The surface this binder covers is a mostly helical patch, with adjoining loops, on bL17, a protein of the bacterial large ribosomal subunit. The binder is a nanobody (VHH). None of its variants has been made or tested, so all structures and binding effects are predictions.

Target sequence: MRHKNGYRKLGRTSSHRAALLKNLTIAIVKNGKIETTLEKAKELRSYVEKLITRARKGDFNAHKFVFAALQDKEATNMLVNEVAPKFATKNGGYTRIIKTRTRRGDAAEMAYIELINE

Starting nanobody: QLQLVETGGGLVKPGGSLRLSCVVSGFTVSGYVMAWVRQAPGKELEWVSSIAVFNGSTYYEDSVKGRFTISTDNAKNTLYLQMSSLKPEDTAVYYCARGGGRGGDRENGHWGQGTQVTVSS

Predicted starting complex, target first:
């Protein structure tokens, strides 16, 4: 079935999208993974990996950049000090998306997005 | 040119202690996240510990928490790793790194040459 039940929106306000990505990124940083819709997981992957790539620079300006995006001191420190250095030892991507199920009410495809632990 | 030089490795018995040093030139450690990483024979590089020198926050890999302490002496532009309660599993070459490198960036001076730590009875 290609029909969407109106769940998918065409375009979002930049303010709403930024808040969503910020909150979901904070959750990934603190918990290692989250479950969300596949659509959101794909969007979140690009956002999270951009932050990790910048945090790998490891200077104060990178810390300021991450804090400006997340506005959460704990998540920023975890991303810059723990998450990004772990990926300094790796040659691959930082996140993985694992499809899980189709949600009952609206038939949304669901997925985990997680930091790759090795 | 950036240069990081690790020293302080050696052979030690299980339960022993070592202090690793990393003398840095070409940049000031106080502006960066600095890290220790290690590589055991035949294994991938493994992150050990980091310090955001500009704000003092420290982080440790779970298997070394409570045994290892990362610190800096900013006047000497030097990073340290105090290791205690050493286990055979800690045997590796230990590298000092500025936080931004990929595993293949060693030739660009973002990583030192390494110092061998061997924990063996």
């Amino acid at each position: 079935m290609r029909h969407k039940n109106g769940y998918r929106k065409l375009g979002r306000t930049s303010s709403h999208r930024a808040a969503l990505l910020k909150n979901l990124t904070i959750a990934i940083v603190k918990n290692g993974k989250i479950e969300t819709t596949l659509e959101k997981a794909k969007e979140l992957r690009s956002y999270v990996e951009k932050l990790i790539t910048r945090a790998r620079k490891g200077d104060f300006n990178a810390h300021k950049f991450v804090f400006a995006a997340l506005q959460d001191k704990e998540a920023t420190n975890m991303l810059v000090n723990e998450v990004a250095p772990k990926f300094a030892t790796k040659n691959g991507g930082y996140t993985r998306i694992i499809k899980t199920r189709t949600r009952r009410g609206d038939a949304a495809e669901m997925a985990y997005i997680e930091l790759i632990n090795e | 040119q950036l240069q990081l030089v690790e020293t302080g490795g050696g052979l030690v018995k299980p339960g022993g202690s070592l202090r690793l040093s990393c003398v840095v030139s070409g940049f000031t450690v106080s502006g960066y996240v600095m890290a220790w990483v290690r590589q055991a024979p035949g294994k991938e590089l493994e992150w050990v510990s980091s310090i955001a020198v500009f704000n003092g926050s420290t982080y440790y890999e779970d298997s070394v928490k409570g045994r290892f302490t990362i610190s800096t002496d900013n006047a000497k532009n030097t990073l340290y790793l105090q290791m205690s309660s050493l286990k055979p599993e800690d045997t590796a070459v230990y590298y000092c790194a500025r936080g931004g490198g990929r595993g293949g960036d060693r030739e660009n001076g973002h990583w030192g040459q390494g110092t061998q730590v061997t924990v063996s009875s």

Numbering runs sequentially along each chain and follows no antibody scheme. Each round makes one mutation in the baseline, the best design so far, and is judged against it.

## Round 1: Tyr32Arg

The binder's Tyr32 lies in CDR1 and has no assignable contacts, because the starting design cannot be placed reliably on the target. Here's what Tyr32Arg does to this binder: it lowers predicted affinity. The placement stays uncertain, so contacts cannot explain the cost of trading a ring for a positive charge.

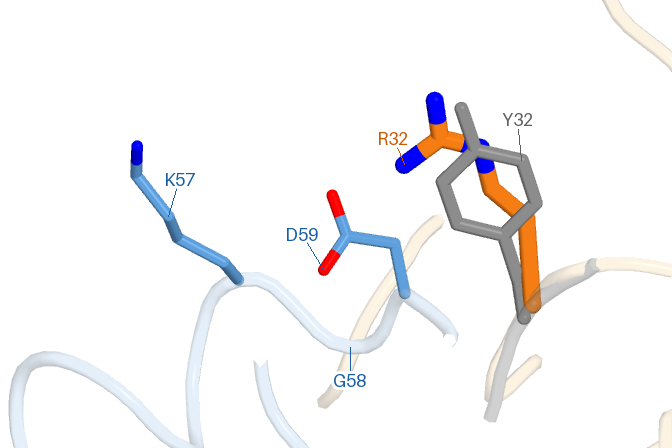
Tyr32Arg, with the old side chain in gray, the new one in orange, and target Lys57, Gly58 and Asp59 in blue. These views use one predicted model apiece and draw its polar contacts as dashes; the text follows the consensus of the predictions, so the two can differ.

## Round 2: Gly99Glu

In CDR3, Gly99 likewise has no known partners. Swap in Gly99Glu and the nanobody ends up a weaker binder in the prediction. An acidic side chain now replaces a lone hydrogen, but no dependable structure shows what it meets.

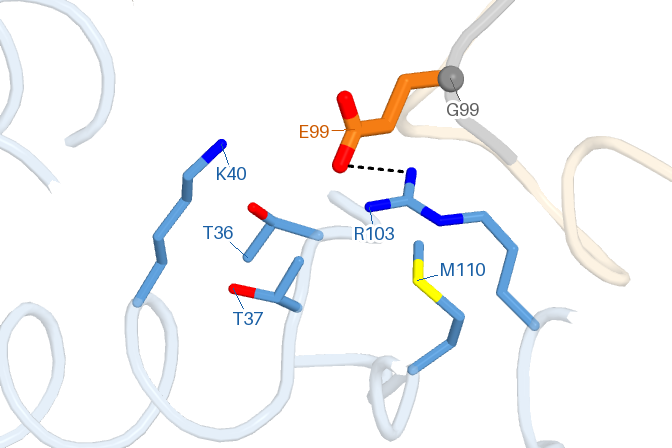
Gly99Glu, with the old binder laid onto the new pose near target Thr36, Thr37, Lys40, Arg103 and Met110.

## Round 3: Gly100Asn

The next CDR3 residue, Gly100, also has undefined contacts. As modelled, Gly100Asn appears to compromise binding. The docking remains unresolved, though the loop may need backbone angles that come most easily to glycine.

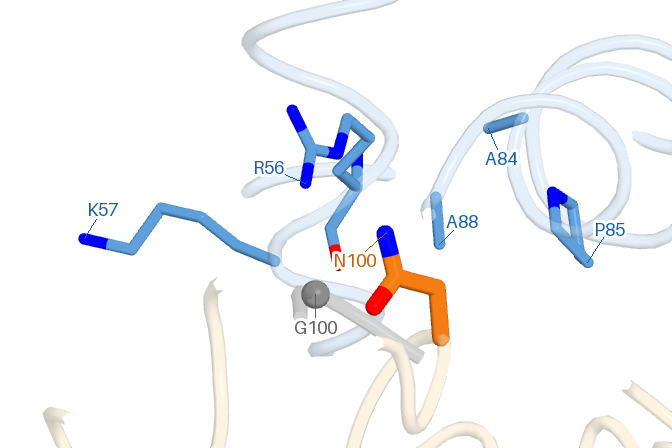
Gly100Asn beside target Arg56, Lys57, Ala84, Pro85 and Ala88.

## Round 4: Val33Asn

Val33Asn replaces a small hydrophobic CDR1 residue, its contacts still unknown, with a polar one of similar size. The effect is lower predicted affinity. No clear interface emerges to explain it, and the starting design remains the baseline.

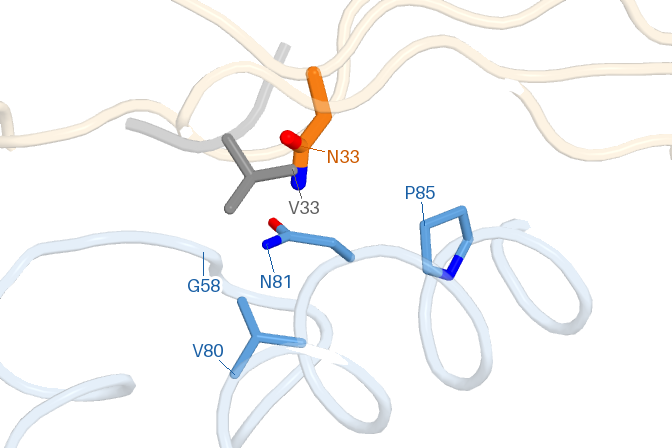
Val33Asn with target Gly58, Val80, Asn81 and Pro85.

## Round 5: Gly31Asn

Gly31 is another CDR1 residue without established partners. Swap in Gly31Asn and the design ends up a stronger predicted binder.

The nanobody now takes a well-defined position, with the backbone of Asn31 hydrogen-bonded to the backbone of target Phe60. Since that bond does not use the new side chain, the benefit may be indirect: asparagine is less flexible than glycine and could steady CDR1. Gly31Asn joins the baseline.

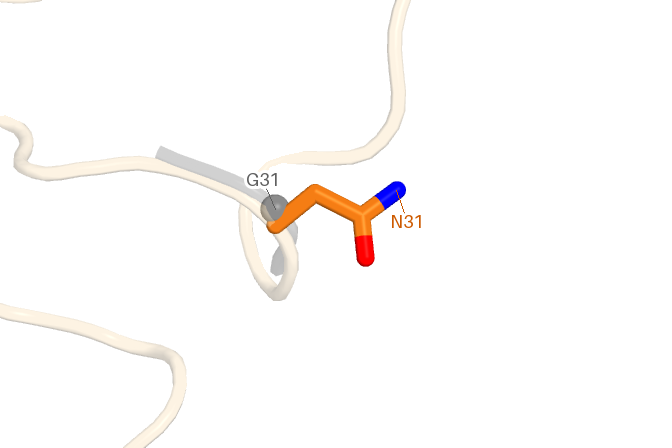
Gly31Asn, with no target residue close enough to be drawn.

## Round 6: Val33Ile

In the new baseline, Val33 rests against target Gly58, and their backbones share a hydrogen bond. Per the prediction, Val33Ile appears to compromise binding severely. The complex loses its defined arrangement. Isoleucine adds just one carbon and asparagine also fares poorly, which suggests that both size and hydrophobic character matter here.

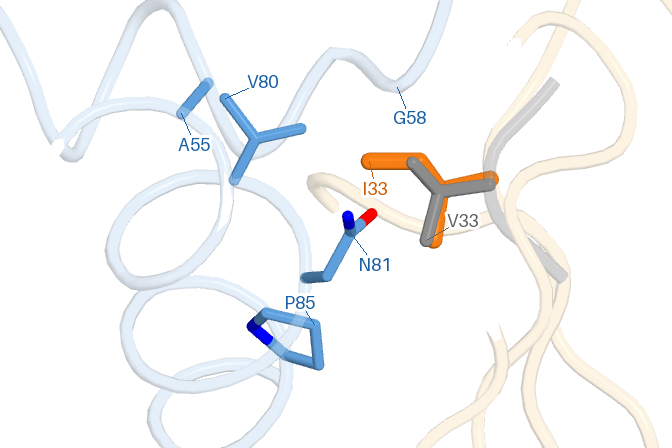
Val33Ile among target Ala55, Gly58, Val80, Asn81 and Pro85.

## Round 7: Gly104Ser

Gly104 in CDR3 only grazes target Arg56. Here's what Gly104Ser does: it lowers computed affinity. The variant cannot be placed with confidence. So faint a contact hardly explains the loss, and a change in the loop's preferred shape is one possibility.

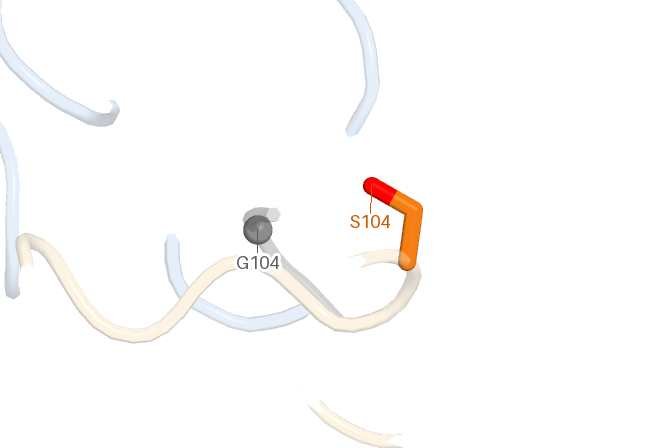
Gly104Ser, with the old binder laid onto the new pose and no target residue near enough to draw.

## Round 8: Gly103Asp

Its CDR3 neighbour Gly103 brushes target Arg56 and Ala88. Swap in Gly103Asp and the expected result is a weaker binder. No reliable pose remains. A nearby arginine does not guarantee a salt bridge, and the carboxylate may lose water without gaining a partner.

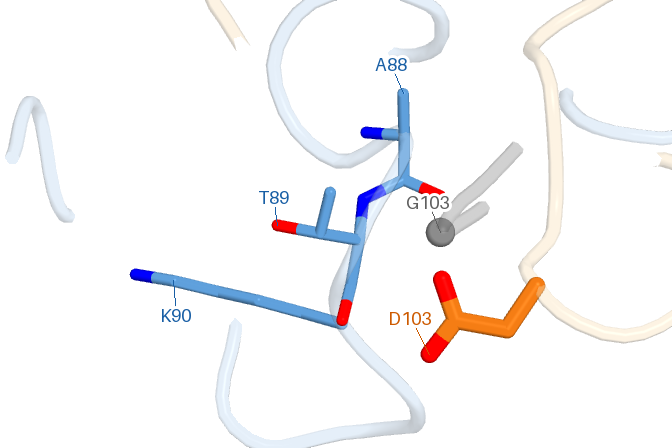
Gly103Asp beside target Ala88, Thr89 and Lys90.

## Round 9: Gly99Arg

The binder's Gly99 now makes glancing contact with target Arg56, Gly58 and Ala88. As computed, Gly99Arg appears to weaken binding sharply. The docking becomes uncertain. Repulsion from target Arg56 could contribute, but glutamate also loses ground here, so charge of either sign may be unwelcome.

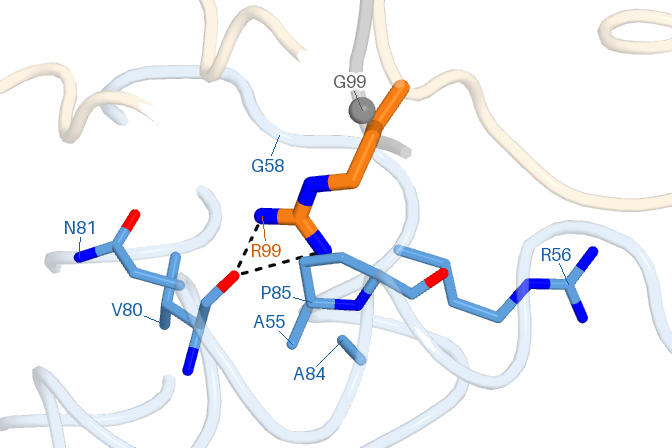
Gly99Arg with target residues including Arg56, Gly58, Val80 and Pro85.

## Round 10: Gly100His

Gly100 in CDR3 lies just within reach of target Pro85 and Ala88. Here's what Gly100His does to the nanobody: it greatly lowers predicted affinity. No trustworthy contacts remain. Taken with Gly100Asn, this suggests that the position needs glycine's compactness or its backbone freedom.

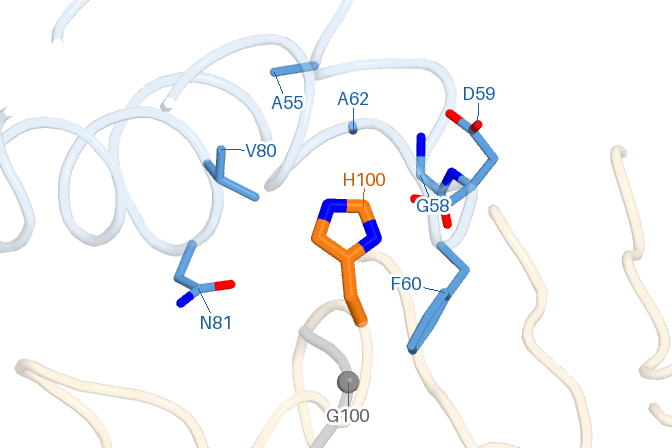
Gly100His, with the old binder laid onto the new pose near target residues including Gly58, Asp59, Phe60 and Val80.

## Round 11: Tyr59Arg

The binder's Tyr59, in CDR2, lies against target Asn77, Met78, Asn81 and Glu82. Swap in Tyr59Arg and the binder ends up stronger in the prediction.

Arg59 gives up target Asn77, keeps the other packing partners and forms a salt bridge with Glu82. Elsewhere, the backbones of binder Ala52 and Ser57 gain hydrogen bonds to target Asn81, and binder Gly101 bonds backbone to backbone with target Arg56. Arginine probably suits this helix because its long stem preserves packing while its tip pairs with the acid. The baseline now carries Gly31Asn/Tyr59Arg.

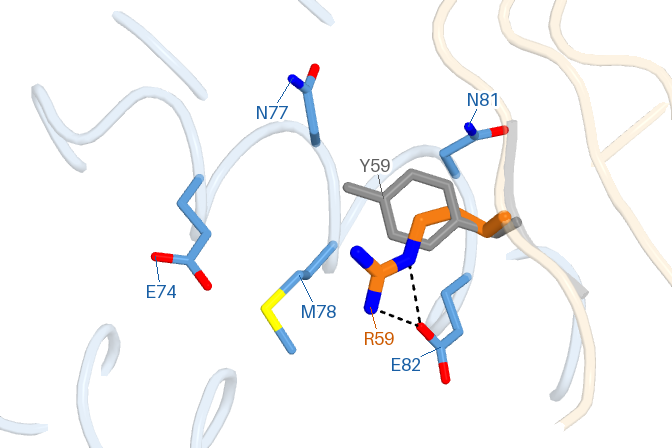
Tyr59Arg with target Glu74, Asn77, Met78, Asn81 and Glu82.

## Round 12: Ser50Tyr

Ser50 in CDR2 sits against target Asn81 and hydrogen-bonds to its backbone. In the model, Ser50Tyr appears to damage binding badly. The nanobody no longer has a clear position. Tyrosine keeps a hydroxyl but carries it beyond a bulky ring, probably too far out to preserve the bond.

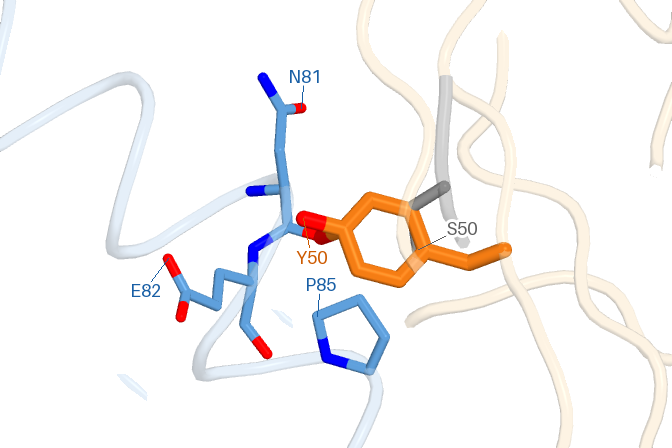
Ser50Tyr beside target Asn81, Glu82 and Pro85.

## Round 13: Ala52Lys

Ala52, also in CDR2, hydrogen-bonds to target Asn81 through its own backbone. Here's what Ala52Lys does: it cuts predicted affinity steeply. The new contacts cannot be read reliably. Lysine offers the same backbone groups, so the likely trouble is accommodating its long, charged side chain.

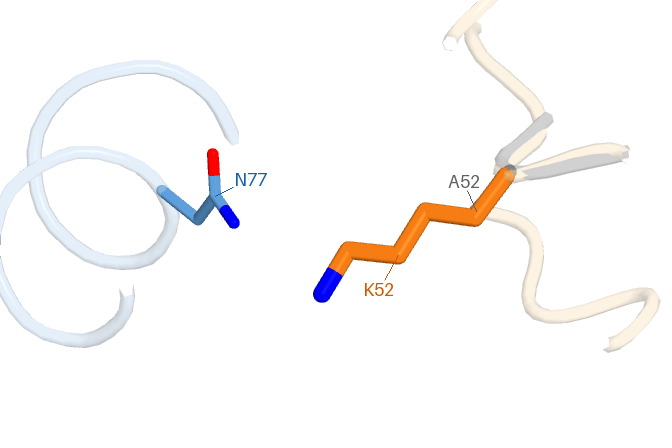
Ala52Lys, with the old binder laid onto the new pose near target Asn77.

## Round 14: Gly99Trp

In the current baseline, Gly99 only skims target Arg56. Swap in Gly99Trp and the design is predicted to bind about as well as the baseline.

Trp99 lies against target Pro85, Ala88 and Thr89, while binder Asn55 gains packing with target His63 and Asn77 and a hydrogen bond to Asn81. In exchange, binder Asn31 and Ala52 lose their bonds to target Phe60 and Asn81 respectively, and binder Val37 leaves target Thr89. These changes seem to cancel. That so large a residue fits suggests that charge, more than bulk, hampers glutamate and arginine here. The mutation is not carried forward.

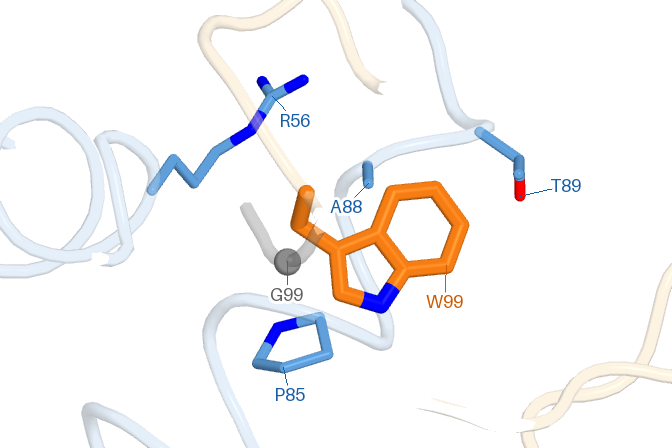
Gly99Trp with target Arg56, Pro85, Ala88 and Thr89.

## Round 15: Asn55Gln

The baseline's Asn55, in CDR2, lightly contacts target His63 and Asn77. Per the prediction, Asn55Gln appears to compromise binding heavily. The pose becomes unreliable. The old contacts do not explain so large a loss, though the CDR2 turn may depend on asparagine's particular geometry.

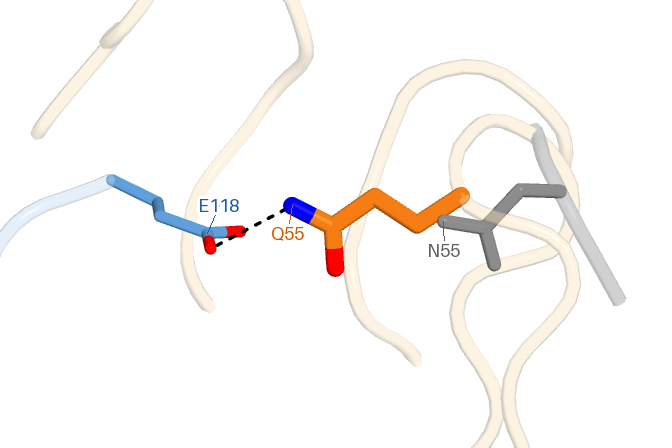
Asn55Gln, with the old binder laid onto the new pose near target Glu118.

## Round 16: Phe54Leu

Phe54 in CDR2 nestles against target Asp59, Phe60 and His63. Here's what Phe54Leu does to this binder: it lowers modelled affinity. Of those partners, Leu54 retains only Phe60, although binder Ser57 gains a hydrogen bond to target Asn77. A broad aromatic ring probably spans this patch better than a smaller, branched side chain.

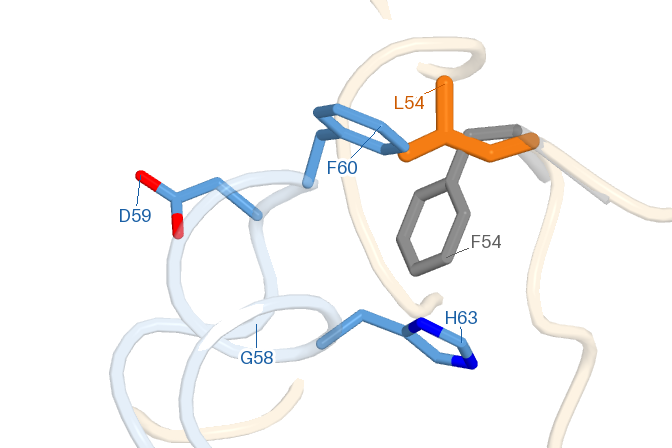
Phe54Leu beside target Gly58, Asp59, Phe60 and His63.

## Round 17: Gly101Asn

The backbone of Gly101 in CDR3 hydrogen-bonds to both the backbone and the side chain of target Arg56. Swap in Gly101Asn and the nanobody ends up a far weaker predicted binder. Its placement is no longer dependable. A side chain here may crowd or distort the stretch of loop that makes those bonds.

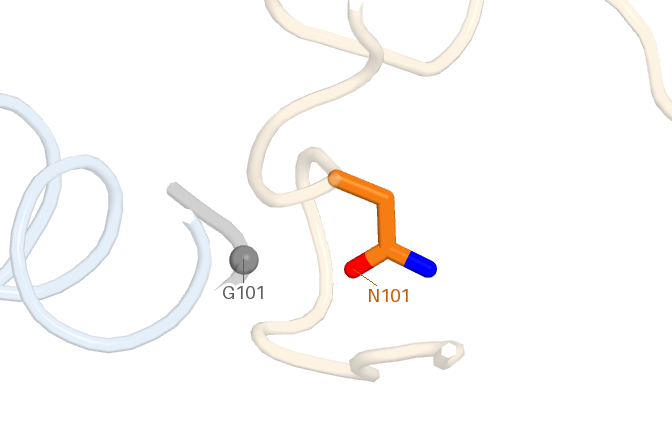
Gly101Asn, with the old binder laid onto the new pose and no target residue within drawing distance.

## Round 18: Gly103Pro

Gly103 in CDR3 now shares a backbone-to-backbone hydrogen bond with target Ala88. As modelled, Gly103Pro appears to boost binding greatly.

Pro103 trades that bond for packing against target Ala88 and Thr89. Binder Asn55 also settles against target His63 and Asn77 and hydrogen-bonds to Asn81. Meanwhile, binder Asn31 and Gly101 lose their bonds to the backbones of target Phe60 and Arg56 respectively, and binder Ala52 loses its bond to target Asn81.

Proline probably stiffens CDR3 in a useful shape while supplying a nonpolar surface, which aspartate cannot do. The same Asn55 gains accompany the neutral Gly99Trp, so they are unlikely to be the whole explanation. Gly103Pro is kept.

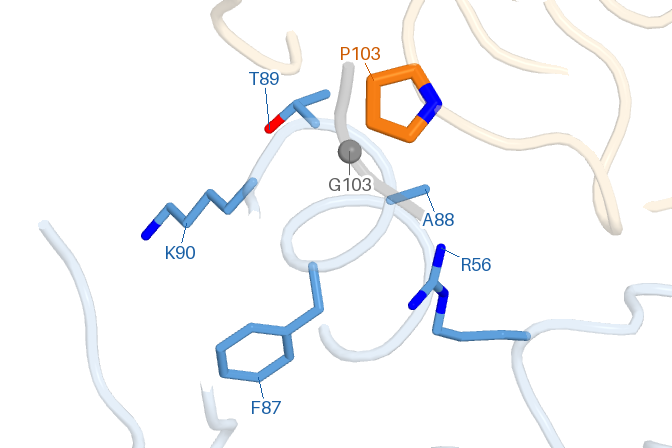
Gly103Pro with target Arg56, Phe87, Ala88, Thr89 and Lys90.

## The resulting design

The best design overall is Gly31Asn/Tyr59Arg/Gly103Pro. It has a confidently modelled interface and is predicted to bind far better than the start.

Final sequence: QLQLVETGGGLVKPGGSLRLSCVVSGFTVSNYVMAWVRQAPGKELEWVSSIAVFNGSTRYEDSVKGRFTISTDNAKNTLYLQMSSLKPEDTAVYYCARGGGRPGDRENGHWGQGTQVTVSS

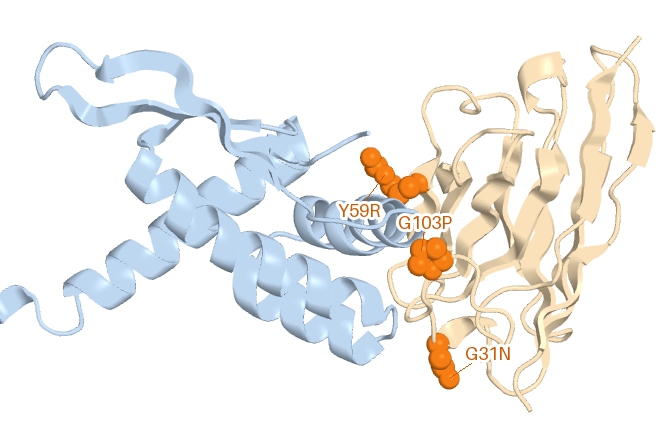
The final complex, with the target in pale blue, the binder in pale orange, and the side chains changed by Gly31Asn/Tyr59Arg/Gly103Pro as orange spheres.

## What this target wants

In CDR2, the predictions favor an aromatic ring at binder position 54, against target Asp59, Phe60, His63 and Val80, and an arginine at 59 to pair with target Glu82. They also favor compact residues around target Asn81, which hydrogen-bonds with binder Ser50, Asn55 and the backbone of Ser57.

In CDR1, they favor valine at 33, against target Gly58, and asparagine at 31, perhaps for loop shape. Tyr32, which rests on target Asp59, is preferred to arginine. In CDR3, they favor proline at 103, against target Ala88 and Thr89, and glycine at 100, 101 and 104, with the Gly100 backbone bonding to that of target Arg56. The framework also takes part, although no round varies it: Trp47 covers target Glu82, Pro85 and Lys86, and Val37 meets target Thr89.

The predictions disfavor charge at binder position 99, aspartate at 103, and large side chains at 50 and 52. They also caution against assuming that a conservative mutation is safe, since one extra carbon at 33 or 55 is enough for a large drop in predicted binding.